Researcher: A tryptophan sits on a loop between two strands of our target, a GntR family transcriptional regulator from Actinomycetes.

Target sequence: MRVLDALSEDIREGRIGAGERIPSEAELCARFKVARETARRAVRELRERGVVYTEWGKGTFVRSAESNQGDA

Starting 75-residue minibinder: SNLSREEQIEIVARLLIEIYKNSGRKKLSAKELREKAYKFAEDALKYFDVEELIDDVEEDPEQTSRQAVEALENQ

The two are predicted to dock like this:
């Protein structure tokens, strides 16, 4: 199972809720035994789909339908 | 990486200082900017490595710059 599919399922099933931080790139690499670029591509795809948003230096978070992107 | 934690903090802090200077903002003095940039770098490096932080800037420079300036001024 790809990193993207696993994260998407965790979010869809509510294991990572709106406003919660997804695992960092390093944590994803350790968990899935993949290279940095593989983990980065998965997170980039989630951002492109509008599922998550990234706040530089703080993390990547699950977007809600009522996201408050400006307050972070 | 062979970089000490202190060297990693300096790299990220200098990146923040450069971003702030390039923004044209003048709200923070040079001393305040340095203090806040080092604080932010120290906190960020608790969870992220330097490569990840730099790669993020390169991937979306406009958004990263906006976020960095706001964080420094509101810290």
């Amino acid at each position: 199972m790809r990193v993207l599919d696993a994260l998407s399922e965790d979010i869809r099933e509510g294991r990572i809720g709106a406003g919660e931080r997804i695992p960092s790139e390093a944590e994803l690499c350790a968990r899935f035994k993949v290279a940095r670029e593989t983990a980065r591509r998965a997170v980039r795809e989630l951002r492109e789909r509008g599922v998550v948003y990234t706040e530089w230096g703080k993390g990547t978070f699950v977007r809600s339908a009522e996201s408050n992107q400006g307050d972070a | 990486s062979n970089l000490s934690r202190e060297e990693q903090i300096e790299i990220v802090a200098r990146l923040l200082i450069e971003i702030y200077k390039n923004s044209g903002r003048k709200k923070l003095s040079a001393k305040e900017l340095r203090e806040k940039a080092y604080k932010f770098a120290e906190d960020a490096l608790k969870y992220f490595d330097v490569e990840e932080l730099i790669d993020d800037v390169e991937e979306d420079p406009e958004q990263t710059s906006r976020q960095a300036v706001e964080a420094l001024e509101n810290q």

How does the binder meet it?

Modeller: Binder residues including Leu16, Phe40, Leu53 and Ala68 surround that tryptophan, target Trp56, while acidic side chains on the binder's third helix face target Arg36, Arg40, Arg44 and Arg47. All structures and outcomes here are computed, not measured, so real binding may differ. Mutations are always in the binder, and each variant is compared with the parent, the best design so far.

Researcher: Does the variant with p.Glu52Val and p.Glu59Met show enhanced predicted affinity?

Modeller: No, greatly diminished, and the model cannot place it reliably. Binder Glu52 sits near the like-charged target Glu25, but binder Glu59 forms salt bridges with target Arg40, Arg44 and Arg47. Methionine cannot, which may be the costlier change.

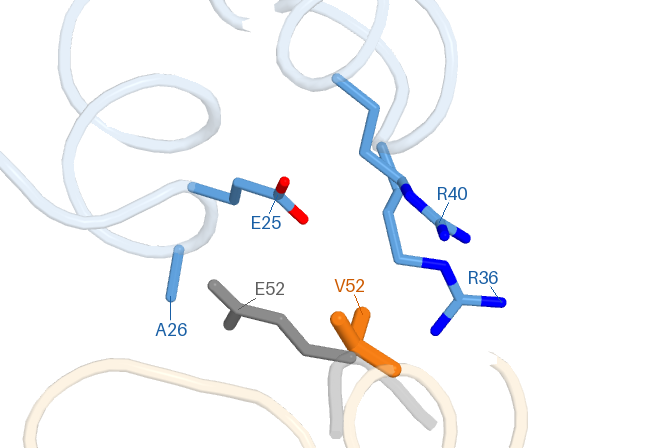
Position 52 with p.Glu52Val near target Glu25, Arg36 and Arg40, with the old side chain gray, the new one orange and target residues blue. In every panel, a dashed line is a polar contact in that particular model; only those that persist from model to model count as bonds in the text.

Researcher: True or false: p.Arg14Glu with p.Glu51Pro would favor binding.

Modeller: False; predicted binding is essentially unaffected. Binder position 14 stays off the interface, and proline, like the glutamate, only grazes target Arg36. Binder Asp49 gains a salt bridge to that arginine without evident benefit.

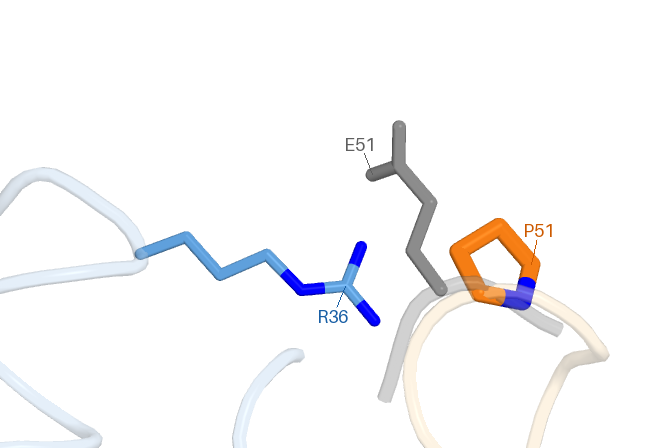
The p.Glu51Pro mutation beside target Arg36.

Researcher: Would you expect p.Glu51Phe with p.Asp56Trp to destabilise the complex?

Modeller: Yes, it is likely much less stable, with no dependable docking. Binder Asp56 pairs with target Arg40 and touches target Trp56, while binder Glu51 is peripheral. The two large aromatics may fit poorly, but their effects cannot be separated.

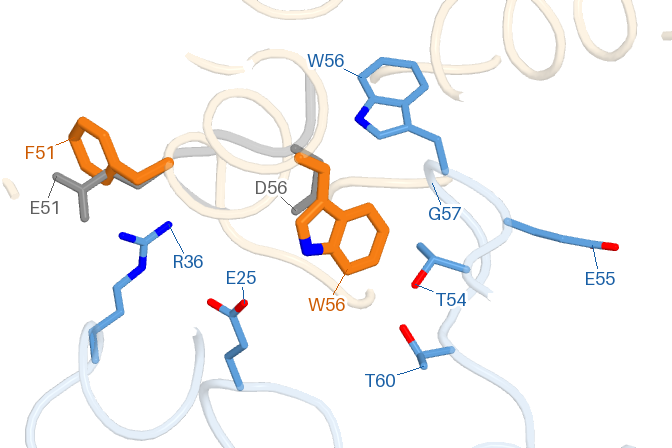
Mutations p.Asp56Trp and p.Glu51Phe near target Arg36, Thr54 and Trp56.

Researcher: Is p.Glu51Lys with p.Glu59Asn better, worse or a tie?

Modeller: Worse, by prediction. Neutral Asn59 gives up the glutamate's salt bridges and just brushes target Arg40, a plausible cause. Lys51 makes no lasting contact, and binder Asp49 replaces Asp55 as the partner of target Arg36.

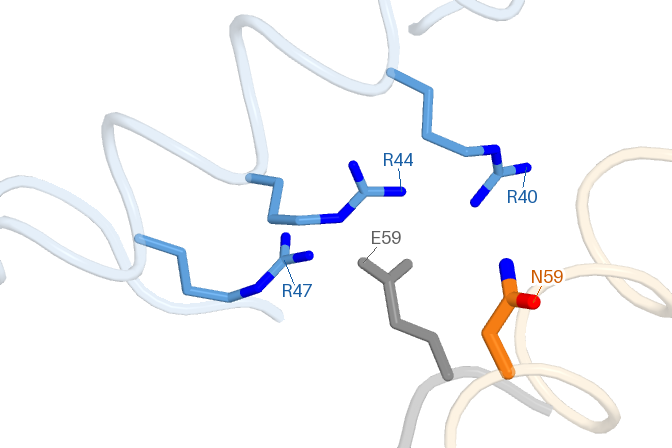
The p.Glu59Asn mutation facing target Arg40, Arg44 and Arg47.

Researcher: How does predicted affinity change with p.Leu53Val, p.Asp55Glu and p.Glu70Leu?

Modeller: It falls. Val53 keeps the backbone hydrogen bond and packing with target Trp56, though a shorter side chain may fit less snugly. The acid at binder position 55 switches from target Arg36 to Arg40 and nears target Glu25, which could repel it. Binder position 70 stays clear of the target.

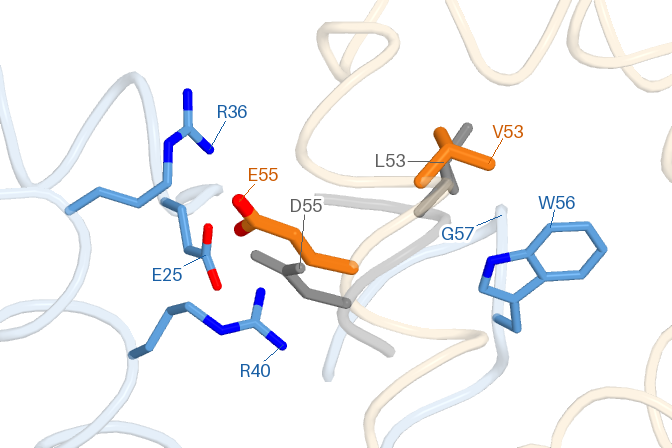
Mutations p.Asp55Glu and p.Leu53Val near target Glu25, Arg36, Arg40 and Trp56.

Researcher: Do p.Phe48Met, p.Glu51Asp and p.Asp56Tyr enhance predicted affinity?

Modeller: No, it is comparable. Met48, in a binder loop, keeps target Gly57 and Gly59 and trades Ser24 and Lys58 for Trp56. Asp51 rests against target Arg36. Tyr56 exchanges the salt bridge to target Arg40 for packing across target Arg47, Thr54 and Trp56. Gains and losses may cancel.

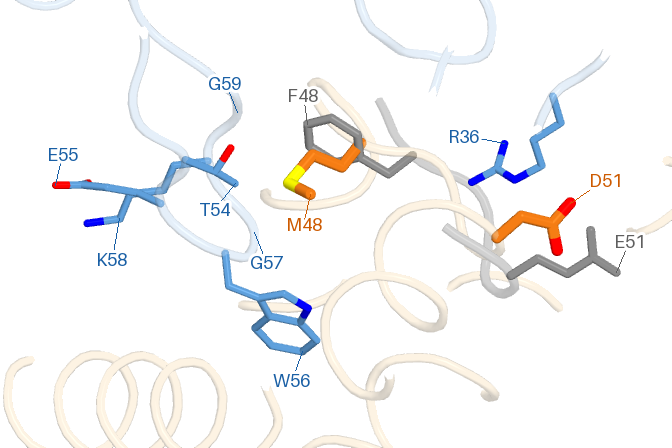
Mutations p.Phe48Met and p.Glu51Asp with target Arg36, Trp56, Gly57 and Gly59.

Researcher: True or false: p.Val12Leu, p.Leu16Met and p.Leu53His together would favor binding.

Modeller: False; they are predicted to disfavor it strongly, and no convincing complex emerges. All three original residues border target Trp56, Val12 only marginally. Reshaping that greasy pocket and adding a polar histidine probably spoils its fit.

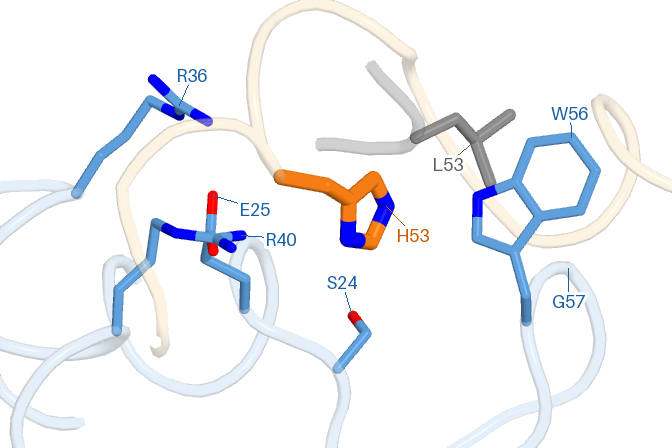
The p.Leu53His mutation, overlaid on the parent's pose, near target Glu25, Trp56 and Gly57.

Researcher: Would p.Ala44Trp, p.Glu51Lys and p.Ala68Glu destabilise the complex?

Modeller: Yes, probably severely; the binder's placement becomes uncertain. Binder Ala44 lies against target Gly57, and binder Ala68 against target Trp56. Bulk at the first and charge at the second could each obstruct close packing, while Lys51 puts positive charge near target Arg36.

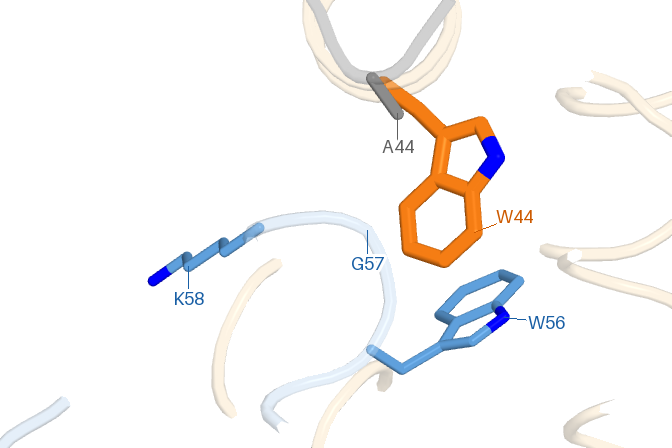
The p.Ala44Trp mutation, overlaid on the parent's pose, beside target Trp56, Gly57 and Lys58.

Researcher: How would you tag p.Glu51Pro with p.Asp56Leu: better, worse or tie?

Modeller: Better in the prediction, so this becomes the parent. Leu56 drops the aspartate's salt bridge and packs against target Thr54 and Trp56. Binder Asp55 takes over target Arg40 from Asp56 and Glu59, and binder Asp49 picks up target Arg36. Pro51 has no persistent contact and featured in an earlier tie, so the leucine's nonpolar packing is the likelier contributor.

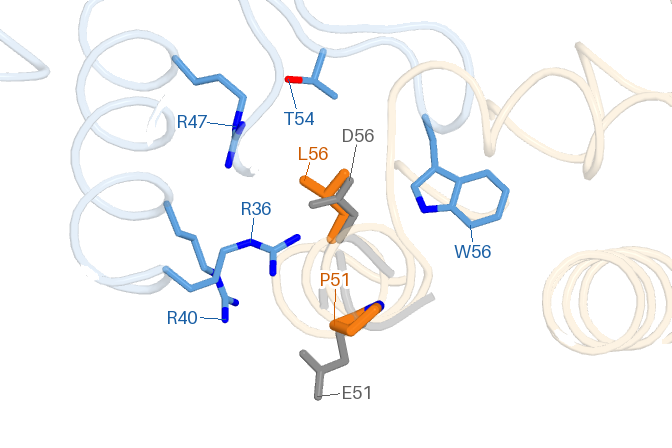
Mutations p.Asp56Leu and p.Glu51Pro near target Arg36, Arg40, Thr54 and Trp56.

Researcher: Describe the change in predicted affinity from p.Phe48Met with p.Leu53Gln.

Modeller: It falls steeply, leaving no trustworthy pose. Binder Phe48 covers target Gly57, Lys58 and Gly59, and binder Leu53 leans on target Trp56. Met48 has appeared in a tie, so suspicion falls on the polar glutamine.

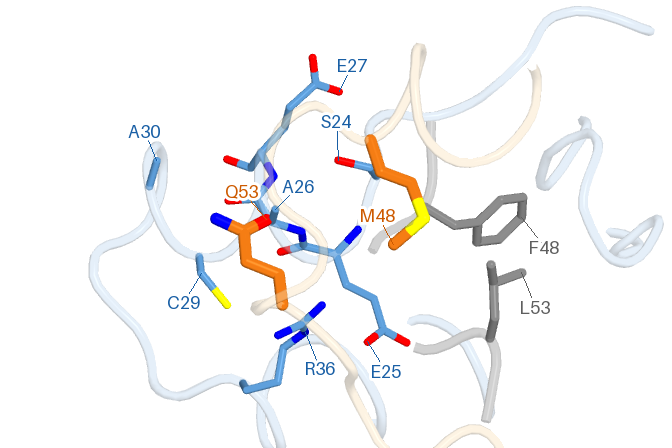
Mutations p.Phe48Met and p.Leu53Gln, overlaid on the parent's pose, near target Ser24, Glu25 and Arg36.

Researcher: Is predicted affinity enhanced by p.Leu53Gln, p.Asp60Tyr and p.Thr64Val?

Modeller: No, sharply diminished. Gln53 and Val64 both retain their predecessors' contacts with target Trp56, and Tyr60 adds a hydrogen bond and packing with target Arg47. The contacts hardly explain so large a loss, though binder Asp55 nears target Glu25 and glutamine may suit the pocket poorly.

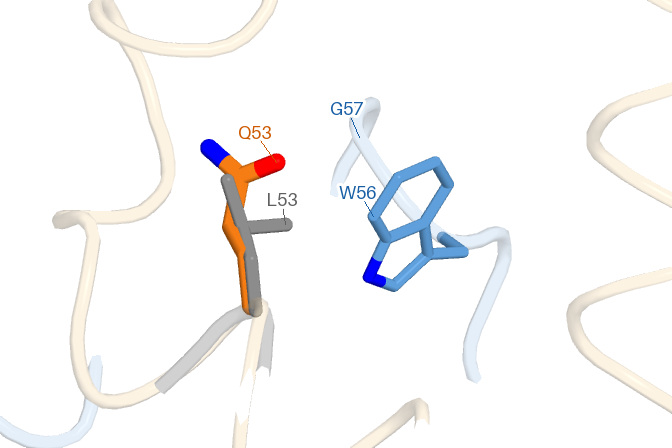
The p.Leu53Gln mutation beside target Trp56 and Gly57.

Researcher: True or false: p.Ala44Asp, p.Tyr47Asn and p.Leu53His would favor binding.

Modeller: False; predicted binding suffers badly, and the model finds no settled arrangement. In the parent these residues pack against target Gly57, Arg21 and Trp56, respectively. Charged or polar replacements may shed water without finding good partners.

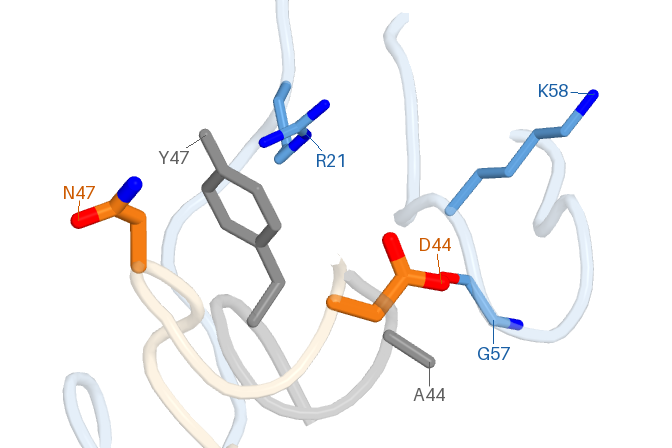
Mutations p.Tyr47Asn and p.Ala44Asp, overlaid on the parent's pose, near target Arg21, Gly57 and Lys58.

Researcher: Would you expect p.Phe40Asp, p.Tyr47Asp and p.Leu56His to destabilise the complex?

Modeller: Yes, likely by a wide margin, with docking left unresolved. Binder Phe40 spans target Trp56, Gly57 and Lys58, Tyr47 meets target Arg21, and Leu56 covers target Thr54 and Trp56. Basic neighbours apparently do not compensate for losing so much nonpolar surface.

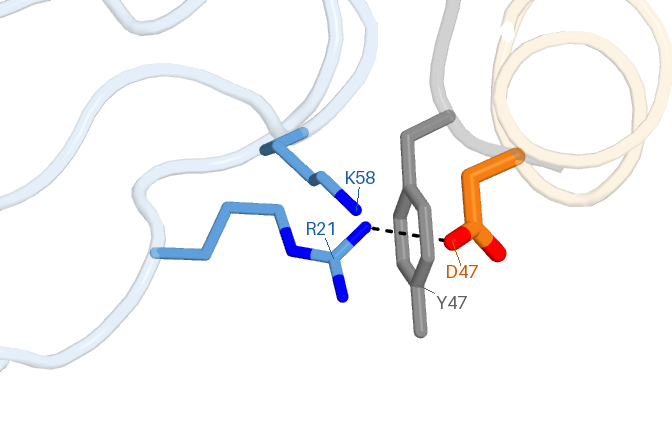
The p.Tyr47Asp mutation near target Arg21 and Lys58.

Researcher: Better, worse or tie for p.Phe48Met, p.Asp55Ser and p.Gln63Glu?

Modeller: Predicted to be far better, making this the new parent. Met48 reaches target Trp56 while keeping Gly57 and Gly59, and binder Tyr47 now contacts target Lys58 in place of Phe48 and Phe40. Ser55 replaces the salt bridge to target Arg40 with a hydrogen bond, perhaps avoiding repulsion from target Glu25. Binder Pro51 settles against target Arg36, and position 63 stays off the interface. No single mutation can take the credit.

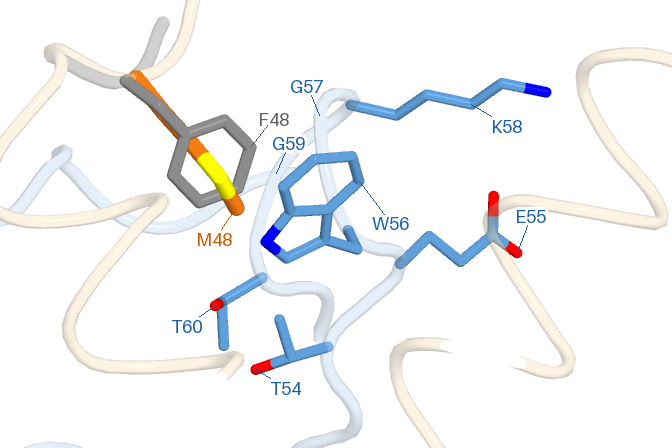
The p.Phe48Met mutation against target Trp56, Gly57, Lys58 and Gly59.

Researcher: What happens to predicted affinity with p.Ala44Ser, p.Leu53Gln and p.Thr64Val?

Modeller: It drops heavily, and the pose becomes unreliable. Binder Ala44 contacts target Gly57, while Leu53 and Thr64 flank target Trp56. Gln53 recurs from earlier losses, but any of the three could contribute.

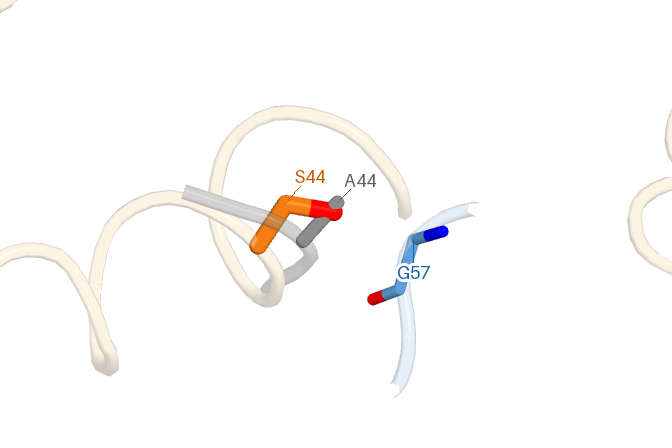
The p.Ala44Ser mutation, overlaid on the parent's pose, beside target Gly57.

Researcher: Does p.Ala44Ser with p.Leu53Gln show enhanced predicted affinity?

Modeller: No, it is greatly diminished, again without a credible pose. Keeping binder Thr64 rescues nothing, so the added polarity facing target Trp56 or Gly57 seems sufficient for the loss.

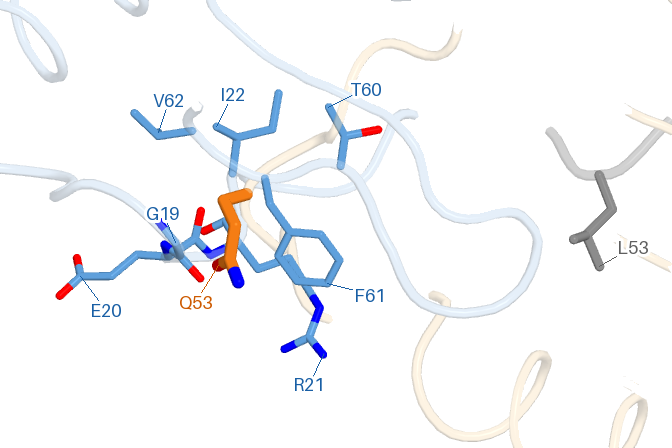
The p.Leu53Gln mutation, overlaid on the parent's pose, with target Arg21, Ile22, Thr60 and Phe61.

Researcher: True or false: p.Met48Gly, p.Leu53Ala and p.Glu59Met would favor binding.

Modeller: False; they are expected to disfavor it strongly. Gly48 loses the methionine's hold on the target loop. Ala53 still hydrogen-bonds through the backbone and touches target Trp56, but offers less surface. Met59 leans on target Arg44 without the salt bridges to Arg44 and Arg47. Each could weaken the interface.

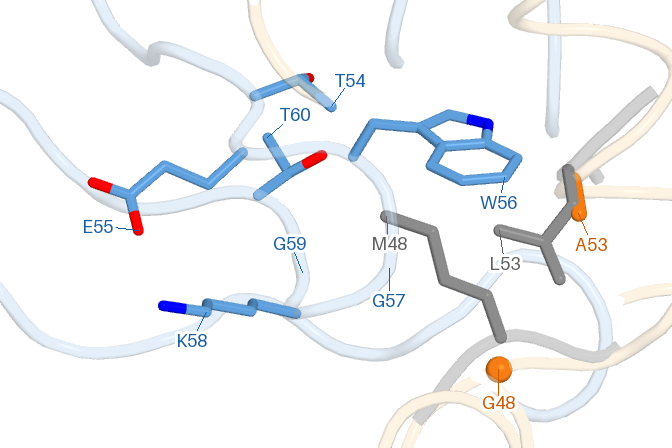
Mutations p.Met48Gly and p.Leu53Ala around target Trp56, Gly57 and Gly59.

Researcher: Would p.Tyr47Phe, p.Ser55Asp and p.Leu56Tyr destabilise the complex?

Modeller: Yes, it is likely much less stable. Phe47 still packs against target Arg21 and Lys58, and Tyr56 keeps the leucine's partners while adding target Arg47. Asp55 regains its salt bridge with target Arg40 but lies near target Glu25. That repulsion is a possible cause, though not an isolated one.

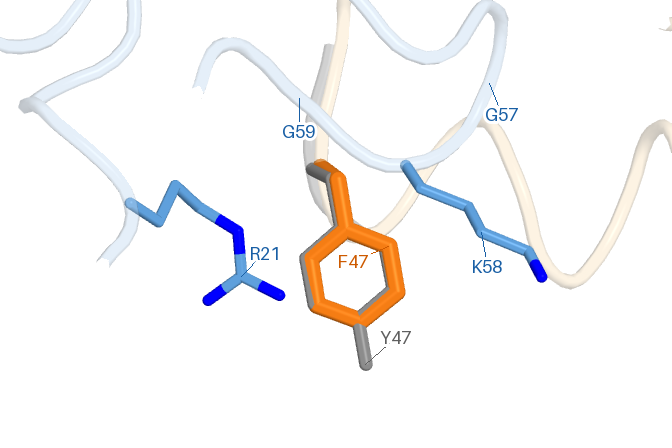
The p.Tyr47Phe mutation beside target Arg21 and Lys58.

Researcher: Tag p.Glu6Ser with p.Ala44Ser as better, worse or tie.

Modeller: A predicted tie, so the parent stands. Binder position 6 is away from the interface. Ser44 keeps the packing on target Gly57 and adds a hydrogen bond to its backbone. Serine thus appears tolerated, implicating Gln53 in their earlier joint loss.

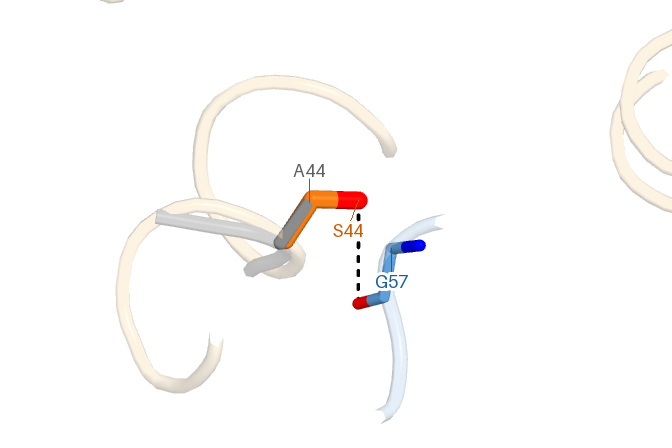
The p.Ala44Ser mutation next to target Gly57.

Researcher: Which design is best overall?

Modeller: The one carrying p.Phe48Met, p.Glu51Pro, p.Asp55Ser, p.Asp56Leu and p.Gln63Glu. It is predicted to bind far better than the start, with a confidently modelled interface.

Final sequence: SNLSREEQIEIVARLLIEIYKNSGRKKLSAKELREKAYKFAEDALKYMDVPELISLVEEDPEETSRQAVEALENQ

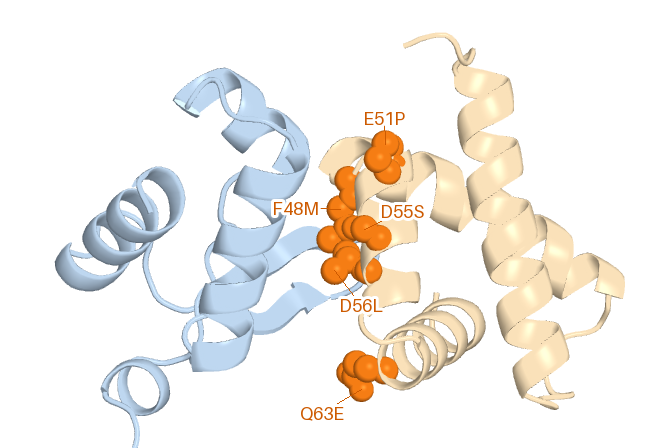
The whole final complex, with the target pale blue, the binder pale orange and side chains that differ from the start as orange spheres.

Researcher: What does this target want from a binder?

Modeller: The predictions favor a mostly nonpolar pocket around target Trp56, lined by binder Leu15, Leu16, Phe40, Met48, Leu53, Leu56, Val57, Thr64 and Ala68, with Gln67 hydrogen-bonding to the target backbone. Every variant replacing Leu53 fares worse, although each carries other mutations too. Binder position 44 suits alanine or serine against target Gly57, and Tyr47 supplies an aromatic face for target Arg21 and Lys58.

Along the arginines, they favor selective use of charge: binder Glu59 for target Arg44 and Arg47, Asp49 for target Arg36, and neutral Ser55 for target Arg40. They argue against polar or smaller replacements for Leu53, bulk or charge at binder positions 44 and 68, neutralising Glu59, and an acid at binder position 55 close to target Glu25.